Shaping a nanobody against a DUF4314 protein

The target is a DUF4314 domain-containing protein from Bacillaceae, possibly just one domain of it.

Target sequence: MTLTEAEQPTSHTVVNKKIIENIQRLYKKGLQVELLNINDKSINIPVGTKAEVVGTDDQGRIFVKLPTNRIISLHFGQDQFKLGG

Starting nanobody: QVQLVESGGGLVQPGGSLRLSCVDSRSISGFTMMNWYRQAPGKERELVAALITKTLTVYADSVKGRFTISRDNAKNTVYLQMRDLKPEDTAVYYCNLESGRPGGENPWGQGTQVTVSS

Computed backbone of the complex, before any changes:
Amino acid sequence: MTLTEAEQPTSHTVVNKKIIENIQRLYKKGLQVELLNINDKSINIPVGTKAEVVGTDDQGRIFVKLPTNRIISLHFGQDQFKLGG
Amino acid sequence: QVQLVESGGGLVQPGGSLRLSCVDSRSISGFTMMNWYRQAPGKERELVAALITKTLTVYADSVKGRFTISRDNAKNTVYLQMRDLKPEDTAVYYCNLESGRPGGENPWGQGTQVTVSS
């Protein structure tokens, strides 16, 4: 699976080294993401919540700051979110 | 329940330094992210520094180059080294630990006051 500028991650996407490198290239600090479905049954983050990218790591995790200033990790292939907003 | 204890705050002149400490009665090695926030009277709590991964550290623009976050696992302690302090840094500083997932445990401390006054 290959990411493009228009492509958004899904919960079914297998994460590999090429996908991780694309995540790191696409999700730059300061960009906005829209949260669609966070795969964590113990939390209620409304669909459409806007969050700001603060960084990524070498395992394909995307760290974002919520409007509450809390930092959480988004997991490509588990959570649904899109660039922009 | 879990309680973090901040210390190291106080009154300091502009240009001075302080080192804040945050100690957890439990081991901090179970958390992936370690954060410092601050809140001045009448303002929203803001993120000051976050130690997110081994290679990813985030600072508020207003503190970059002056503040350094670090950890000492042997002492169950997270530090915020503050240098070149300014009156605008006056606030109650809180530490916060995160597991990383939105629904994970995220304990907070009671805060420590930092006052920078000429």

The site spans strands bearing the target's Val54, Phe63, Arg70, Ile71 and Ser73, and loops bearing Asp40, Ser42, His75 and Asp79. Everything said here about structures and binding comes from computed predictions, not measurements.

Numbering runs sequentially along each chain, without an antibody scheme. Swaps are always in the binder, and each mutant is built on and compared with the template, the best design so far.

Q: Could M33I, in CDR1, cost the binder some of its grip?

A: No, the predicted grip tightens, and this mutant becomes the template. Met33 lay against the target's Phe63 and Ile71. Ile33 keeps both and adds Ile72, while the binder's Thr32 now meets Phe63. A stiffer, branched hydrocarbon probably suits this greasy patch.

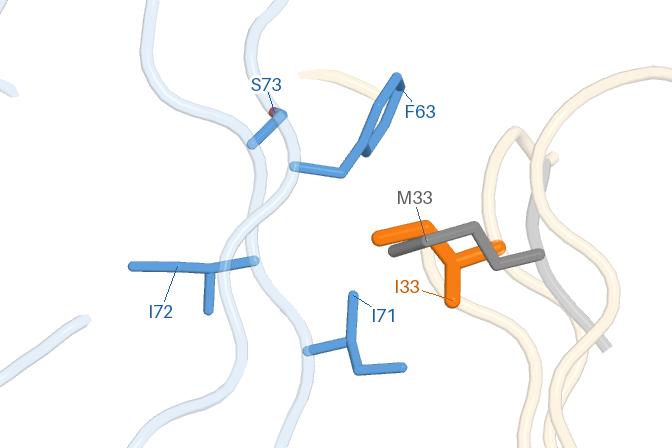
M33I near the target's Phe63, Ile71 and Ile72, with the old side chain gray, the new one orange and target residues blue. Dashes in these pictures mark polar contacts in a single prediction; a bond that most other predictions lack is treated as absent in the text.

Q: Is I52Y, in CDR2, better, worse or a tie?

A: Far worse, by prediction. Ile52 rests on the target's Phe63 and Ile71, but with tyrosine no reliable complex emerges. The large ring may not fit there.

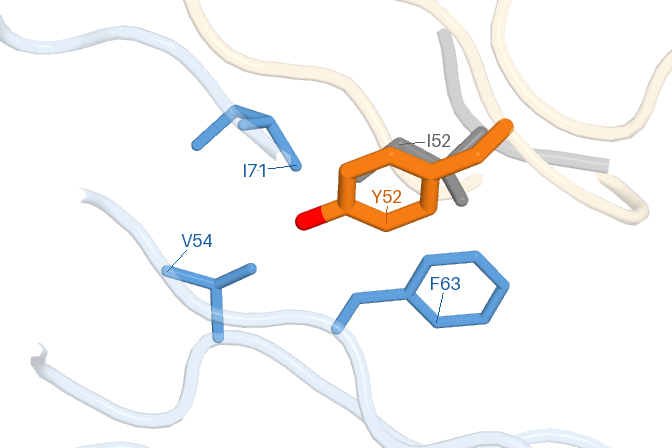
I52Y beside the target's Val54, Phe63 and Ile71.

Q: Were the binder to carry R101P, in CDR3, how would it fare?

A: Likely worse than the template. Arg101 forms a salt bridge with the target's Asp79, hydrogen-bonds to the Ser73 backbone and leans on His75. Proline, with neither charge nor reach, holds no lasting contact.

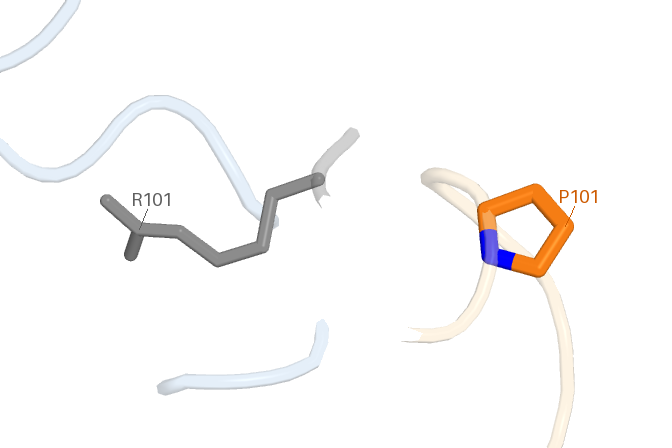
R101P, with the old binder laid onto the new pose and no target residue close enough to draw.

Q: Does I52P+G103D, in CDR2 and CDR3, make the association less stable?

A: No, predicted stability is about the same, and the template stays. Pro52 keeps the target's Phe63 but loses Ile71, and Asp103, like the glycine before it, finds no steady partner. The binder's Thr32 leaves Phe63, while CDR3 gains contacts with the target's Asn39, Ser42 and His75. Gains and losses may cancel.

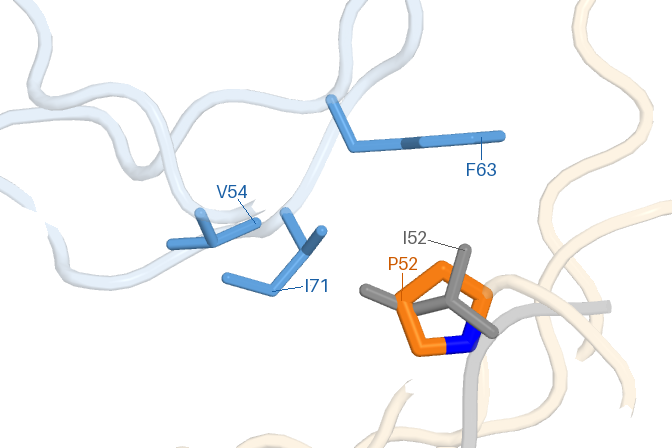
I52P near the target's Val54, Phe63 and Ile71.

Q: Would you say I33Y pushes affinity up or down?

A: Down, and steeply, in the prediction. Ile33 nestles against the target's Phe63, Ile71 and Ile72, whereas the tyrosine mutant cannot be placed with confidence. Crowding is a plausible cause.

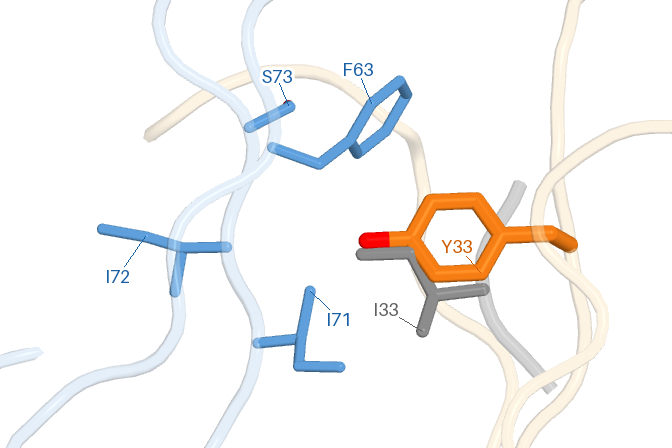
I33Y beside the target's Phe63, Ile71 and Ile72.

Q: Could L56H+R101K, in CDR2 and CDR3, loosen the grip?

A: Yes, the modelled grip loosens greatly. Leu56 covered the target's Val54, Gly55 and Phe63, and Arg101 engaged Ser73, His75 and Asp79. Now no dependable pose appears. Histidine is more polar than leucine and lysine has fewer hydrogen-bond donors than arginine, but either swap could be responsible.

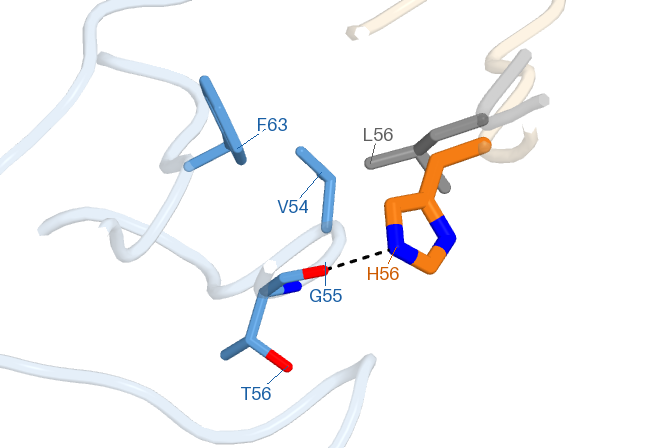
L56H near the target's Val54, Gly55 and Phe63.

Q: How would you tag I33R: better, worse or tie?

A: Much worse, as computed, with no trustworthy arrangement of the two proteins. Arginine brings length and charge to where isoleucine met the target's Phe63, Ile71 and Ile72, and such nonpolar neighbours would offer little in return for burying a charge.

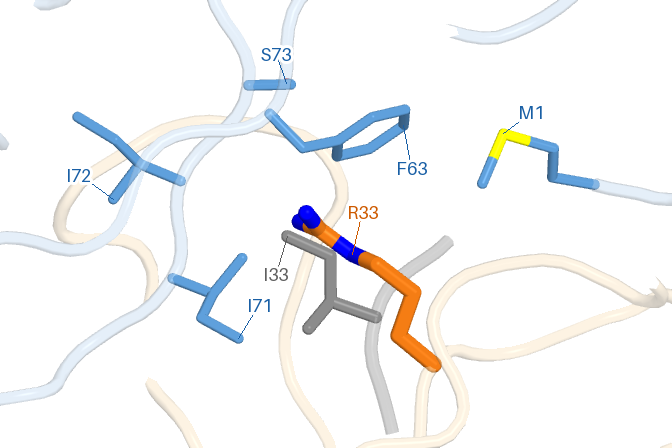
I33R beside the target's Phe63, Ile71 and Ile72.

Q: How would a binder with L56K+V58F, both in CDR2, compare with the template?

A: It is expected to do far worse. Leu56 touched the target's Val54, Gly55 and Phe63, and Val58 touched Val54 and Ile71. The mutant has no convincing pose. New charge, new bulk or both may disturb this hydrophobic contact.

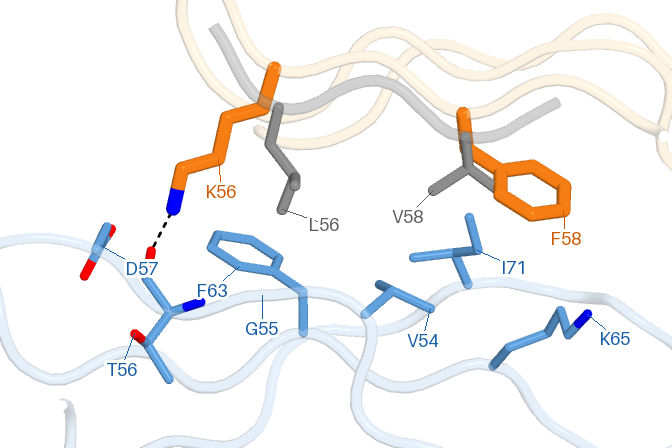
L56K+V58F near the target's Val54, Gly55, Phe63 and Ile71.

Q: Does T32S+I52L, in CDR1 and CDR2, destabilize the complex?

A: No, modelled stability hardly changes, so the template is kept. Leu52 meets the target's Phe63 and Ile71 as isoleucine did, while Ser32, a methyl group short of threonine, lets go of Phe63. The binder shifts and picks up contacts with the target's Arg61, His75 and Asn39, which may compensate.

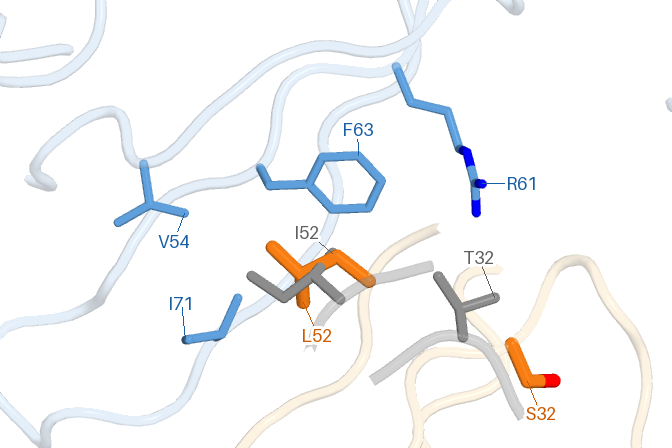
T32S+I52L near the target's Arg61, Phe63 and Ile71.

Q: Which way does I52R move affinity?

A: Sharply down, the prediction says. With arginine replacing the isoleucine against the target's Phe63 and Ile71, the binding mode becomes uncertain. Since mutants with leucine or proline held level and tyrosine did not, this spot seems to prefer a modest nonpolar side chain.

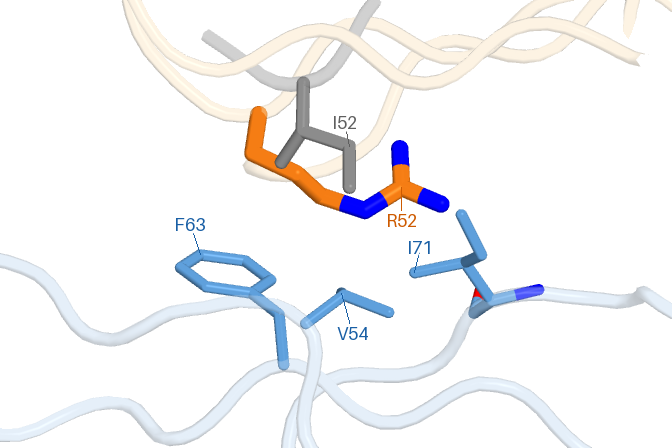
I52R beside the target's Val54, Phe63 and Ile71.

Q: Might I33G+T53F, in CDR1 and CDR2, cost the binder some grip?

A: Yes, a great deal of its predicted grip, and no credible pose remains. Glycine removes the side chain that met the target's Phe63, Ile71 and Ile72, while phenylalanine adds a ring where Thr53 touched Phe63. A hole, a clash or both could explain it.

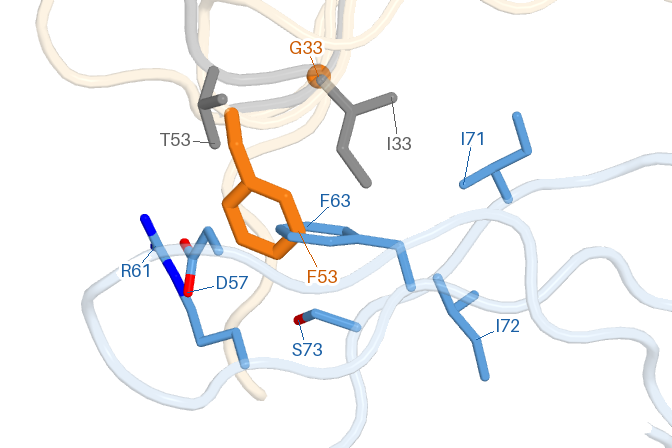
I33G+T53F laid onto the earlier design's pose, near the target's Asp57, Phe63 and Ile71.

Q: Better, worse or tie for E98M+R101E, both in CDR3?

A: Worse, in the model. Glu98 paired with the target's Arg70, but neutral Met98 only grazes Arg70 and Ile71. Glu101 gives up arginine's contacts with Ser73, His75 and Asp79, and pairs with the target's Arg61 as the binder shifts. One new salt bridge apparently fails to repay two, though the swaps cannot be judged separately.

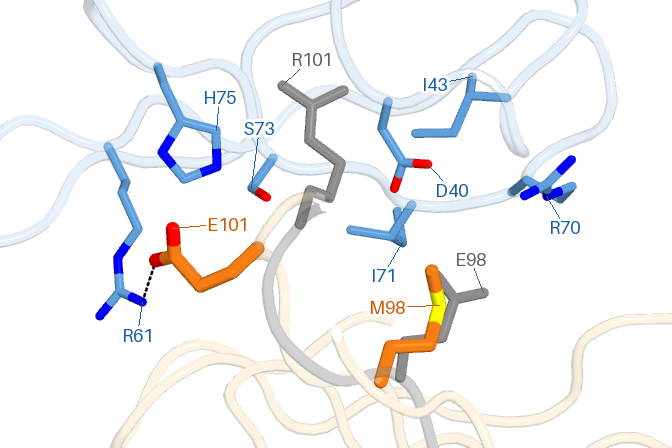
E98M+R101E near the target's Arg61, Arg70, Ser73 and His75.

Q: Suppose the binder carries E98D. How does it fare?

A: Far better than the template, by prediction, and it takes over that role. Asp98 keeps the salt bridge to the target's Arg70, the backbone of the binder's Arg101 gains a hydrogen bond to that same residue, and Ile33 loses touch with Ile72. The shorter acid may seat CDR3 more snugly, but these small changes do not fully explain so large a gain.

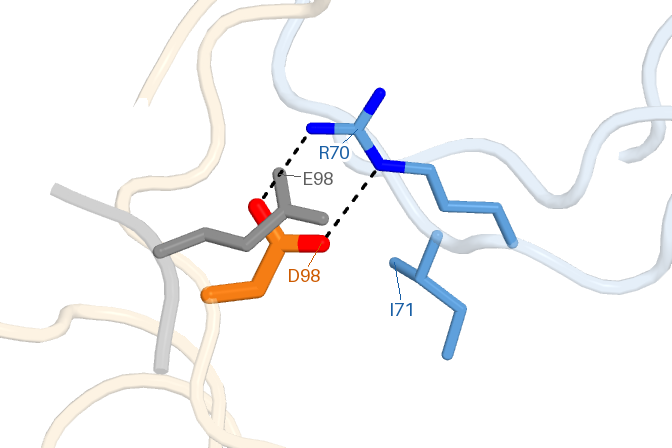
E98D beside the target's Arg70 and Ile71.

Q: Does T53A make the association less stable?

A: No, computed stability is much as before, and the swap is not kept. Ala53 still touches the target's Phe63, as threonine did, and also meets Asp57. The threonine hydroxyl seems dispensable.

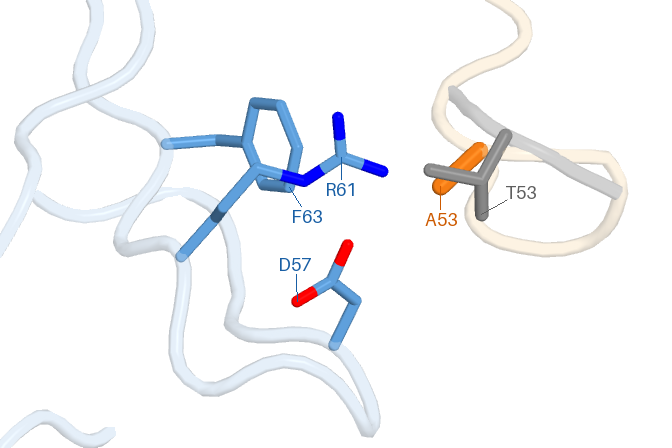
T53A near the target's Asp57, Arg61 and Phe63.

Q: What is your view of G104R, in CDR3: affinity up or down?

A: Predicted affinity goes down. Gly104 only brushes the target's Asp40 and Arg70, and Arg104 only brushes Ser42 and Arg70. These faint contacts explain little, though lost loop flexibility or repulsion from Arg70 might contribute.

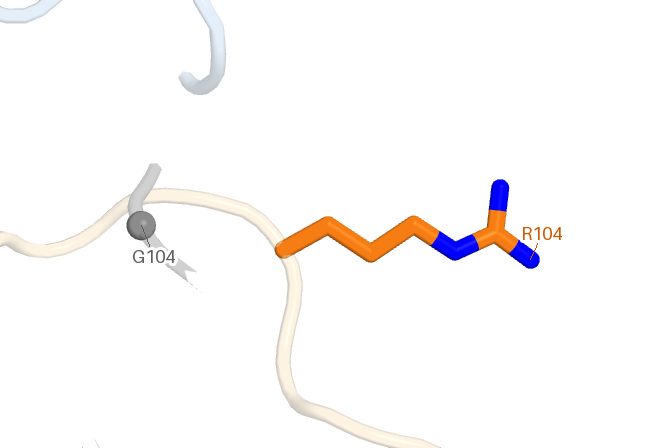
G104R, with the old binder laid onto the new pose and no target residue near enough to show.

Q: Could G100R, in CDR3, weaken the binder's hold?

A: Yes, the modelled hold is far weaker. Gly100 hydrogen-bonded through its backbone to the target's Ser73, including a backbone-to-backbone bond. Arg100 trades this for many side-chain contacts, among them salt bridges with Asp40 and Asp79. But the binder shifts, its framework Tyr37 leaves the target's Asn69, and its Thr53 leaves Phe63. Attractive local contacts seem to come at the expense of the overall fit.

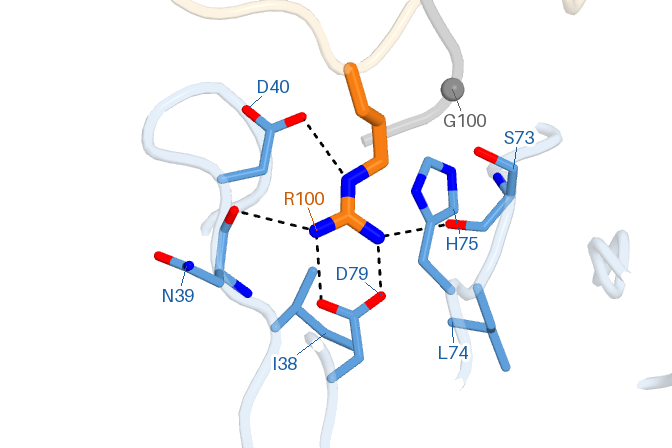
G100R near the target's Asp40, Ser73, His75 and Asp79, with the old binder laid onto the new pose.

Q: Which tag fits P102S+G103D, in CDR3: better, worse or tie?

A: Better, as predicted, making this the template. Ser102 gives up proline's contacts with the target's Ile38, Asp40, Ile43, Ile45 and Ile72 but keeps the backbone hydrogen bond to Arg70. Gly103 offered only backbone bonds to Asp40 and Ser42. Asp103 bonds to the backbones of Ser42 and Asn44, rests on Ile43 and forms a salt bridge with Arg70.

The binder's Arg101 loses bonds to Asn39 and Arg70 but settles against Ser73. The gain belongs to the pair of swaps. Asp103 found no partner in the earlier mutant with Pro52, Glu98 and Pro102, so its surroundings probably matter.

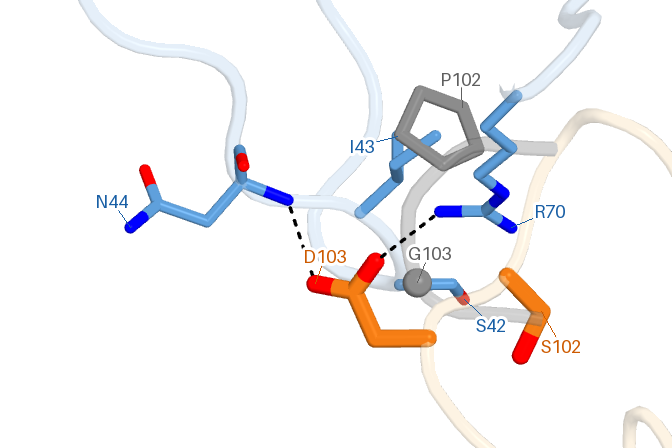
P102S+G103D near the target's Ser42, Ile43, Asn44 and Arg70, with the old binder laid onto the new pose.

Q: Were the binder to carry D103I, how would it compare?

A: Likely far worse than the template. Ile103 merely lies against the target's Ser42, and aspartate's hydrogen bonds, Ile43 contact and Arg70 salt bridge are gone. This single swap suggests that the carboxylate matters greatly in the present loop.

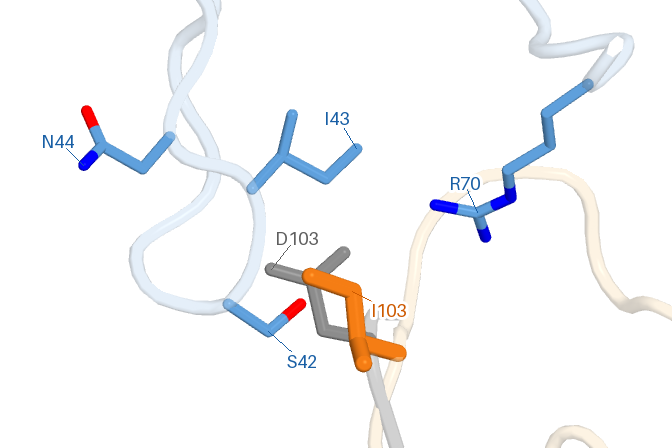
D103I beside the target's Ser42, Ile43, Asn44 and Arg70.

The best design overall carries M33I+E98D+P102S+G103D. It is predicted to bind far better than the starting nanobody, with a confidently modelled interface.

Final sequence: QVQLVESGGGLVQPGGSLRLSCVDSRSISGFTIMNWYRQAPGKERELVAALITKTLTVYADSVKGRFTISRDNAKNTVYLQMRDLKPEDTAVYYCNLDSGRSDGENPWGQGTQVTVSS

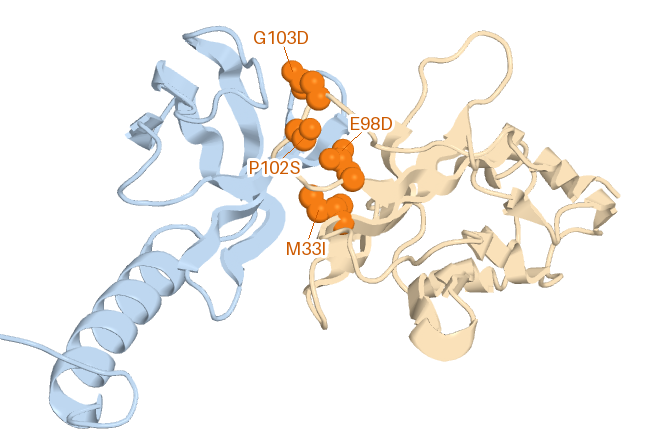
The whole final complex, with the target pale blue, the binder pale orange and side chains that differ from the start as orange spheres.

So what does this target want? Over its Phe63, Ile71 and Val54, the predictions favor moderately sized nonpolar side chains: isoleucine at binder position 33 and isoleucine or leucine at 52, flanked by Leu56 and Val58, which were changed only in paired swaps. Threonine or alanine serves at 53. Every mutant that brought an aromatic ring or a positive charge to this patch did far worse.

In CDR3, the predictions favor aspartates at binder positions 98 and 103 to pair with the target's Arg70, with serine at 102 alongside. They favor Arg101 facing the target's Asp40 and Asp79, and Gly100 bonding to the Ser73 backbone. They weigh against arginine at 100 or 104, proline at 101 and isoleucine at 103, and against new contacts that appear to pull the binder's Tyr37 and Thr53 away from the target.